# Changes to a minibinder for a DUF3788 protein

The target was a bacterial DUF3788 domain-containing protein.

Target sequence: MTEETSESPSRLLNPEPPSEAIVSAWLGKQAYSYWQRLGQWIDEHYPDVFNPEWLYGGKKHGWSLRYKKSKSFCTFVPEKNRFLLVIVFGKSEREKVDALQPNLSKPTQSAYDAAPTYTDGKWLLLEINSLSILKDVELLLSAKRKPKSVRSVF

Starting binder sequence: EEEEDAEDAAFFFAELIFLARRDLSPEEAEELDALHDLFTKRPSKVSKEDGPKLFEAFEKKLDKIIRAAQ

All structures and binding effects described here came from computation rather than laboratory measurement.

## Helix 1 and the target's strands

The first candidate, Glu4Arg/Phe11Gly/Leu16Phe, was predicted to bind more weakly than the starting binder. Binder Phe11 had rested against the target's Arg66, Ser72, Val88 and Trp123, and glycine kept none of that. Residue 16 moved from target Gly57 and His61 to Lys60, while residue 4 made no lasting contact either way. The pose shifted, and helix 3 lost its hold on His61. Removing the Phe11 ring was a plausible cause, though it was not isolated.

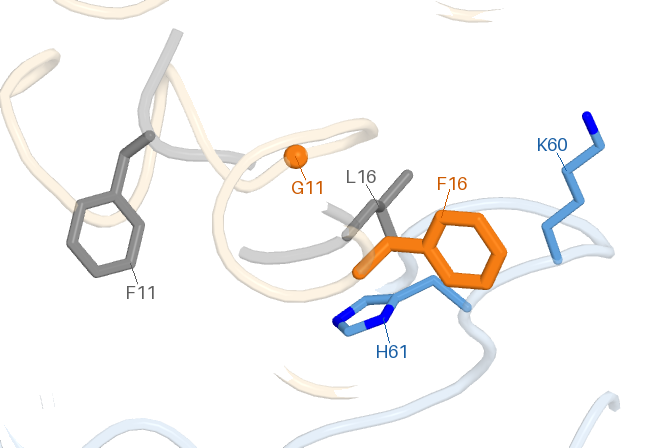
Phe11Gly and Leu16Phe near target Lys60 and His61, with the old binder laid onto the new pose, old side chains in gray, new ones in orange and target residues in blue. Each close-up shows one of several predicted models, with close polar atoms joined by dashes; only those that persist from model to model count as bonds in the text.

Phe11Ile/Glu15Met/Arg21Gly was predicted to impair binding severely, leaving no reliable model of the complex. In the parent sequence, the best design so far, Glu15 had hydrogen-bonded to target Thr75 and lain against Trp123, while Arg21 only grazed Pro116 and Tyr118. Methionine could not replace a carboxylate's polar bonding, isoleucine lacked the flat ring of Phe11, and glycine tends to loosen helices. Any of these could have contributed.

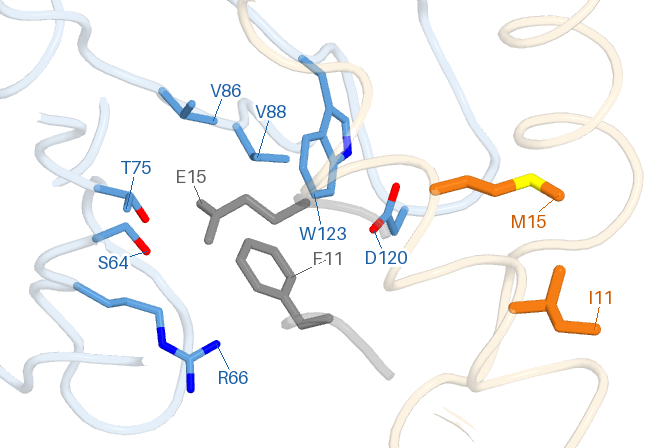
Glu15Met and Phe11Ile laid onto the parent pose, near target Arg66, Thr75, Val88 and Trp123.

## The flanks at Tyr118 and Lys60

With Arg21Trp/Glu59Met/Leu62Ile, the binder was predicted to bind far more weakly and could not be placed with confidence. Glu59 in helix 3 had formed a salt bridge with target Lys60 and a hydrogen bond with His61, and Leu62 had also leaned on Lys60. Losing the acid may have mattered, as may putting a bulky tryptophan beside the target's Pro116 and Tyr118.

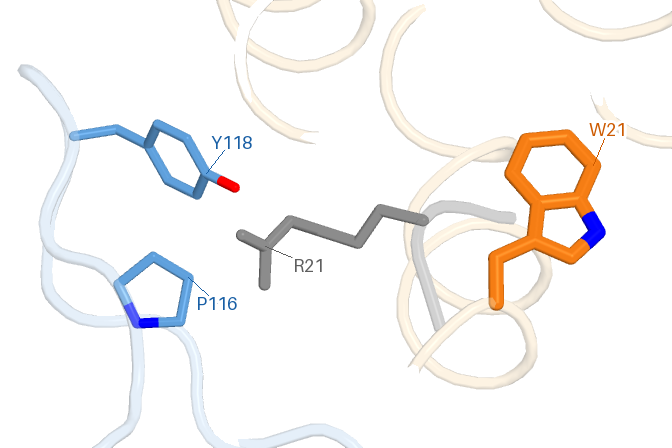
Arg21Trp laid onto the parent pose, beside target Pro116 and Tyr118.

Asp33Leu alone was predicted to impair binding greatly, again without a dependable pose. Asp33 in helix 2 had both touched and hydrogen-bonded to target Tyr118. Leucine is roughly similar in shape but nonpolar, which suggested that this spot suited a polar partner for the tyrosine better than a greasy one.

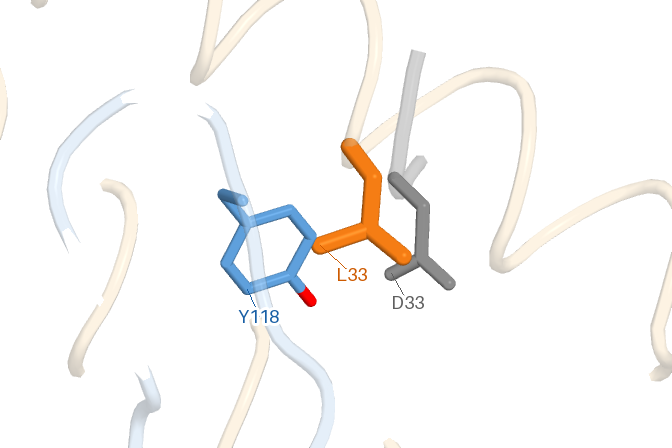
Asp33Leu laid onto the parent pose, beside target Tyr118.

Next came Glu15Asp/Phe18Leu/Arg21Lys, which was predicted to bind much more weakly and gave no trustworthy complex. Binder Phe18 had covered a hydrophobic patch made of target Val86, Pro116, Trp123, Leu124 and Leu125. Although each change preserved chemical class, leucine may have filled that patch less well, and aspartate may have fallen short of Thr75. Lysine replaced an arginine that had only skimmed the target.

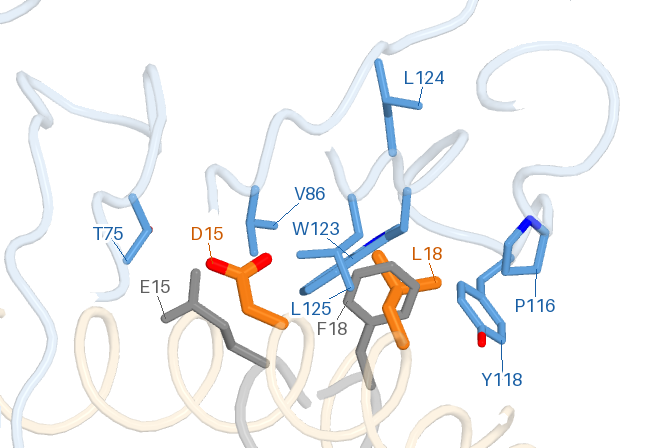
Phe18Leu and Glu15Asp laid onto the parent pose, near target Thr75, Val86, Pro116, Trp123 and Leu125.

Lys64Ala was predicted to leave binding essentially unchanged, and it was not kept. Neither side chain at this helix 3 position stayed in touch with the target. A hydrogen bond appeared between binder His36 and target Asp120, with no evident benefit.

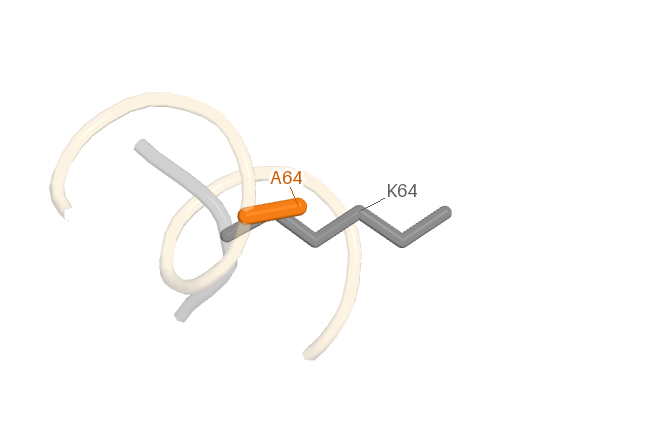
Lys64Ala, with no target residue close enough to be drawn.

Arg21His/Asp33Gly/Glu59Asp was predicted to impair binding. His21 lost contact with the target, and Gly33 merely brushed Tyr118, with no hydrogen bond. Asp59 kept the salt bridge to target Lys60 but no longer bonded to His61. Binder Phe18 and Leu19 also lost part of their hydrophobic contact. Since a pose survived with glycine at 33, the earlier leucine may have done harm beyond removing a hydrogen bond.

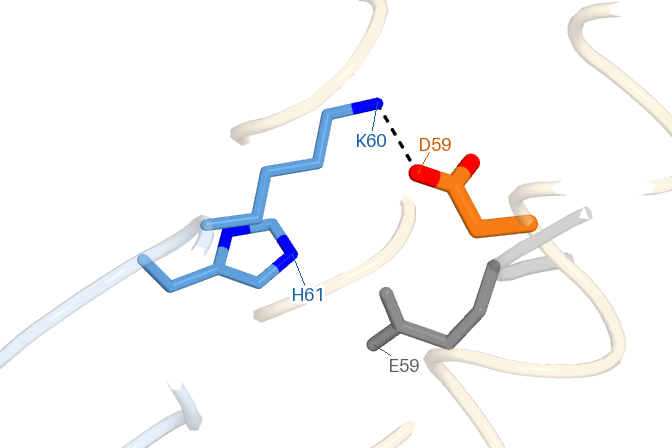
Glu59Asp beside target Lys60 and His61.

## The Tyr118–Asp120 loop and Ser70

The candidate Glu4Gln/Asp37Gln/Thr40Ala was predicted to bind more tightly and became the parent sequence. Gln4 gained a hydrogen bond to the backbone of target Ser70, where glutamate had made no lasting contact. In helix 2, Gln37 preserved the aspartate's contact with Tyr118 and its hydrogen bonds to Thr119, including the backbone. Ala40 still lay against target Asp120, which now bonded to binder His36.

The new bond to Ser70 could have helped, as could removing a negative charge near Asp120, but no single change could be credited. The His36 bond was probably not enough by itself, having also appeared with Lys64Ala.

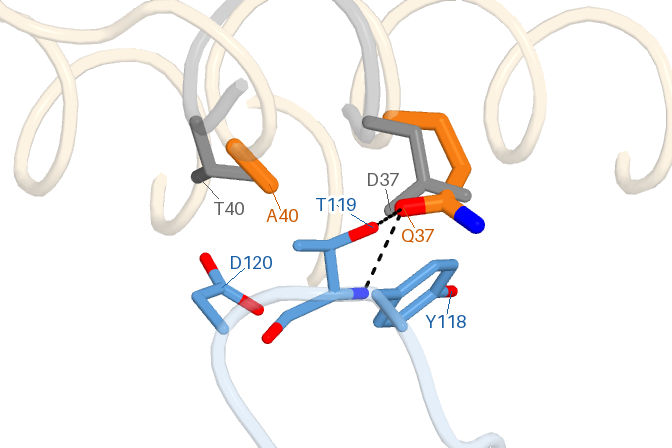
Asp37Gln and Thr40Ala against target Tyr118, Thr119 and Asp120.

## The Trp123 face and its edges

Phe11His was predicted to bind about as well as the parent sequence and was not adopted. Histidine stayed against target Ser72, Val88 and Trp123 and added a hydrogen bond to Ser72. However, it lost contact with Arg66, as did the salt bridge from binder Glu15. Set beside the glycine and isoleucine candidates, this suggested that a flat ring suited the site, even a polar one.

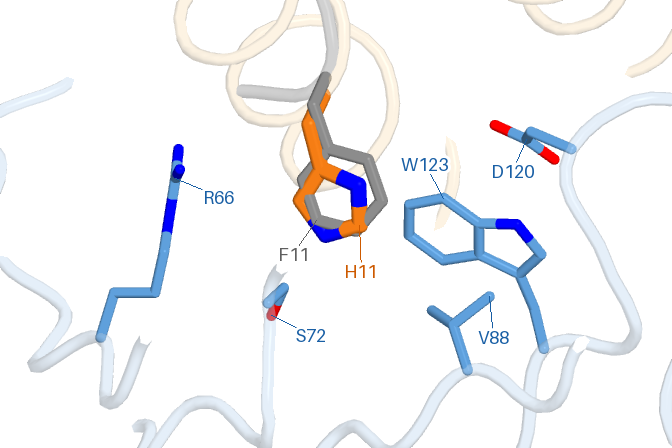
Phe11His among target Arg66, Ser72, Val88 and Trp123.

Ile66Glu likewise had no appreciable predicted effect on binding. The isoleucine in helix 3 had made no steady contact, and glutamate only grazed target Glu7. The salt bridge from binder Glu59 to target Lys60 disappeared, hinting that it was dispensable. The parent sequence stayed as it was.

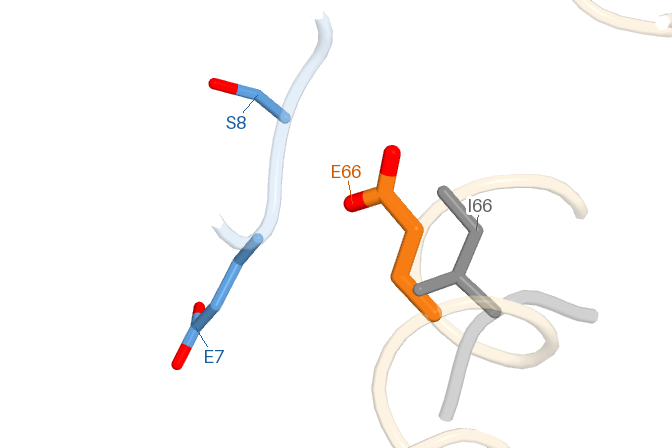
Ile66Glu near target Glu7 and Ser8.

Phe18Leu/Leu19Met/Phe55Leu was predicted to bind far more weakly. Leu18 reached most of the old hydrophobic patch but missed target Leu124. Residue 19 traded Val77 and Val86 for Leu84 while keeping Leu125, and binder residue 55 lost its light touch on Gly57 and His61. Binder Phe11 also slipped off Val88, and Gln4 left Ser70. A poorer fit across the hydrophobic center was a reasonable inference, though the individual effects could not be separated.

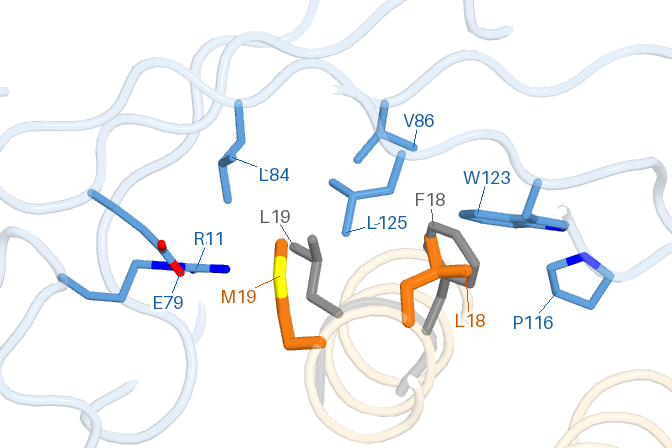
Phe18Leu and Leu19Met near target Leu84, Val86, Pro116, Trp123 and Leu125.

## Helix 2 at Thr119

Reversing a charge with Lys41Glu was predicted to make little difference to binding, and it was not carried forward. Both side chains lay against target Thr119 without a salt bridge, so the sign of the charge apparently mattered little.

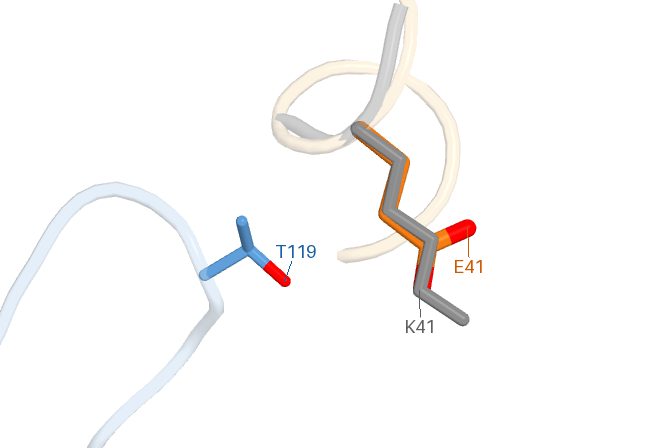
Lys41Glu beside target Thr119.

For Gln4Ser/Ala40Gln/Lys41Arg, the prediction was much weaker binding. The shorter Ser4 lost the bond to target Ser70, and Arg41 left Thr119. Gln40 actually added hydrogen bonds to Asp120 and the Thr119 backbone, but elsewhere binder His36 lost its bond to Trp123, Glu15 its bridge to Arg66, and Leu19 its contact with Val86. The larger residue at 40 may have disturbed how the binder sat. In any case, extra hydrogen bonds did not ensure a better prediction.

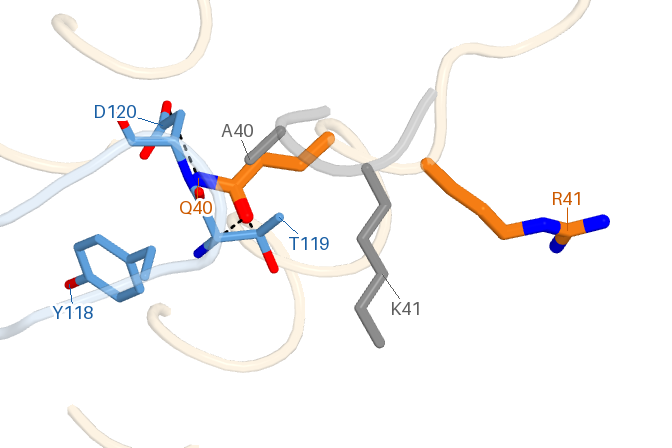
Ala40Gln and Lys41Arg beside target Tyr118, Thr119 and Asp120.

The single change Gln37Tyr was predicted to impair binding sharply. Tyrosine touched target Thr119 but gave up the hydrogen bonds to it and the contact with Tyr118. Farther away, binder Glu59 let go of Lys60 and His61. Aspartate and glutamine had both bonded to this loop, so the rigid ring probably could not place a polar group where it was needed.

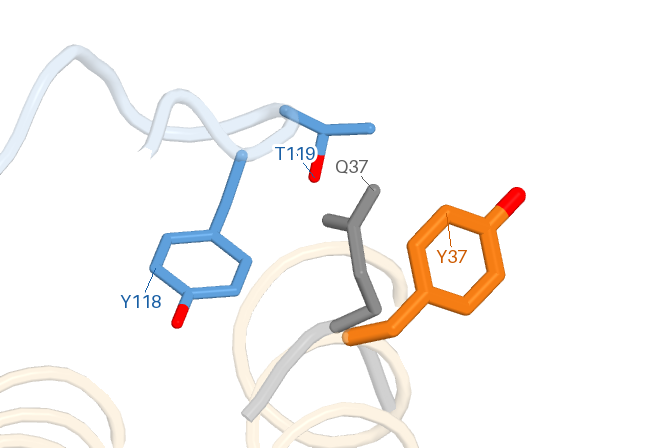
Gln37Tyr beside target Tyr118 and Thr119.

## Aromatic and aliphatic contacts across the sheet

Phe11His/Phe12His/Ile66Glu was predicted to bind about as tightly as the parent sequence, which was retained. His11 lay against target Arg66, Ser72 and Trp123. Phe12 had spanned target Leu55, Tyr56 and Gly57, whereas His12 touched only Leu55. Binder Glu66 took over the salt bridge to Lys60 from Glu59. Either the reduced contact at 12 cost little, or other adjustments offset it.

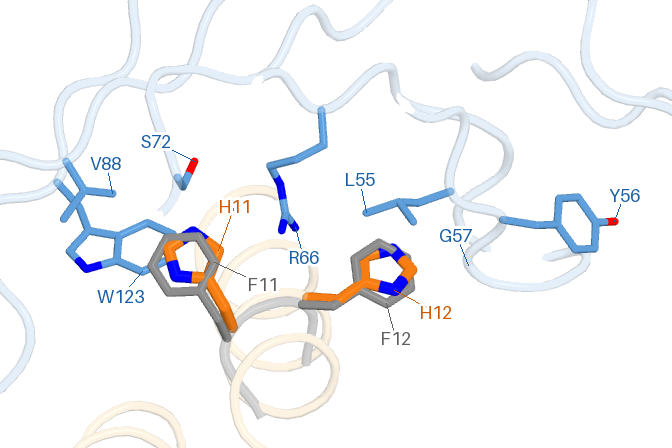
Phe11His and Phe12His near target Leu55, Tyr56, Gly57, Arg66, Ser72 and Trp123.

Phe18Leu/Asp33Trp/His36Ile was predicted to bind far more weakly, and its placement on the target was unreliable. His36 had sat against target Tyr118 and Trp123 while hydrogen-bonding to Asp120 and Trp123, bonds that an isoleucine side chain cannot make. The candidate also replaced Asp33, the partner of Tyr118, and shrank residue 18. Every candidate with Phe18Leu fared much worse, but each carried other changes too.

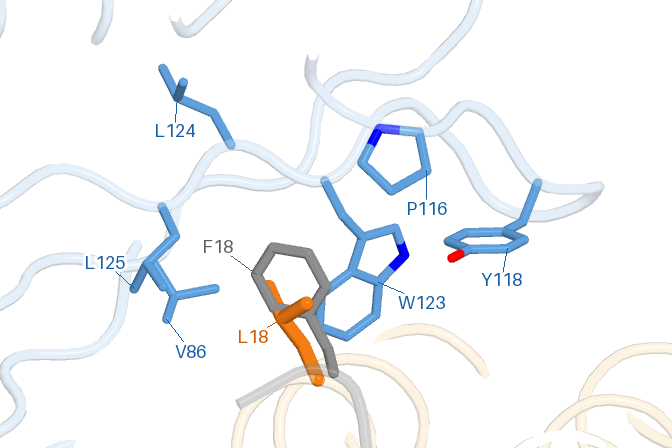
Phe18Leu laid onto the parent pose, among target Val86, Pro116, Tyr118, Trp123, Leu124 and Leu125.

Predicted binding held roughly steady with Leu19Ile, which was not kept. Isoleucine retained target Val77 and Val86 while losing Leu125, suggesting that either branched hydrophobic residue could serve here.

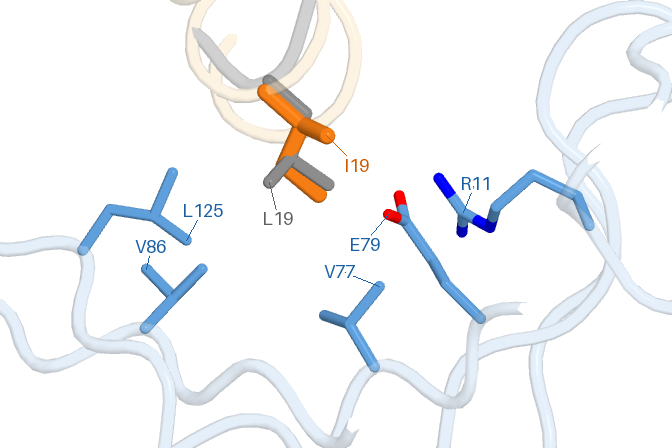
Leu19Ile near target Val77, Val86 and Leu125.

## The periphery of the interface

Pro43Met was predicted to improve binding, and this candidate became the parent sequence. Neither residue at this helix 2 position made steady contact with the target. Elsewhere, binder Arg22 settled against target Glu79, and Asp23 gained a salt bridge to Arg82 while also approaching the like-charged Glu79. The pairings of binder Leu19 with Leu125, His36 with Trp123 through a hydrogen bond, and Glu59 with Lys60 were lost. These mixed shifts did not explain the gain, though replacing proline may have altered the binder's own backbone.

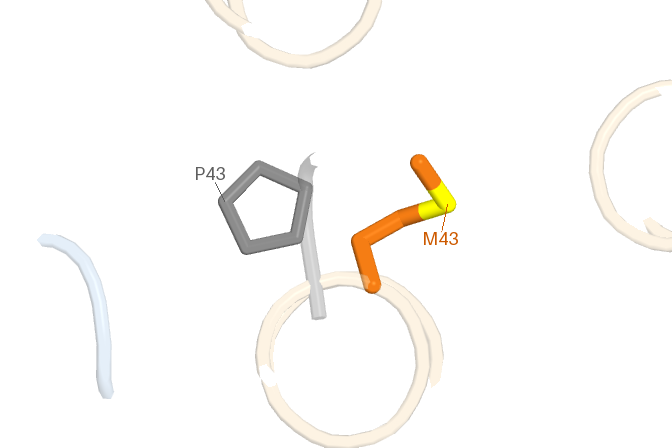
Pro43Met, with no target residue near enough to be shown.

Leu62Phe was predicted to leave binding about the same and was not adopted. The ring in helix 3 rested against target His61, which leucine had only brushed. That may have been offset by the loss of binder Asp23's bridge to Arg82 and Arg22's close fit against Glu79.

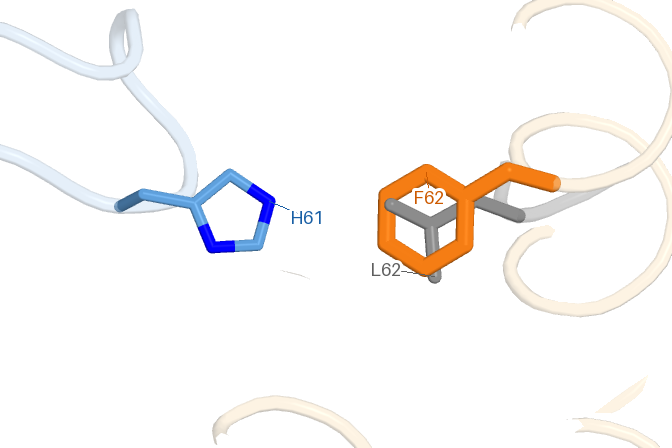
Leu62Phe beside target His61.

## What the target wanted from a binder

The best design carried Glu4Gln/Asp37Gln/Thr40Ala/Pro43Met. It was predicted to bind far more tightly than the starting binder, with a confidently modelled interface.

Final binder sequence: EEEQDAEDAAFFFAELIFLARRDLSPEEAEELDALHQLFAKRMSKVSKEDGPKLFEAFEKKLDKIIRAAQ

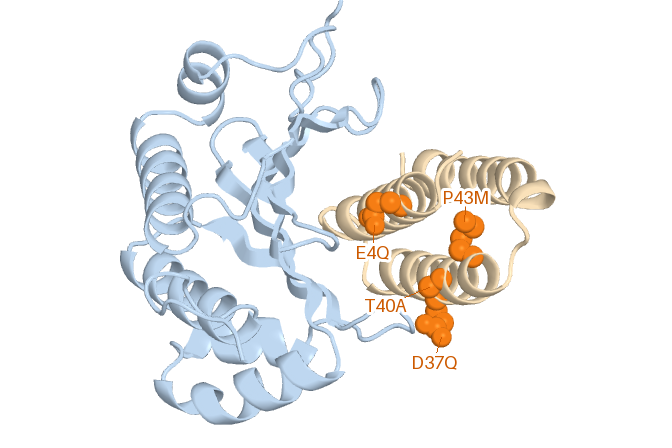
The whole final complex, with the target in pale blue, the binder in pale orange and side chains that differ from the start as orange spheres.

The predictions favored a hydrophobic face on helix 1 against the target's strands around Val86 and Trp123. That meant phenylalanine at binder position 18, a flat ring such as phenylalanine or histidine at 11, and leucine or isoleucine at 19. Glu15 linked target Arg66 and Thr75. The evidence for Phe18 and Glu15 came only from combined changes.

Along the target's Tyr118–Asp120 loop, the predictions favored polar side chains on helix 2: aspartate at 33, histidine at 36, and glutamine or aspartate at 37. The clearest things to avoid were leucine at 33 and tyrosine at 37, each very damaging by itself. Glutamine at 4 and a small residue at 40 were favored only as part of a group.

The edges were more forgiving in the models, with single changes at binder positions 41, 62, 64 and 66 making little difference. Methionine was favored over proline at 43, even though that position made no steady contact with the target.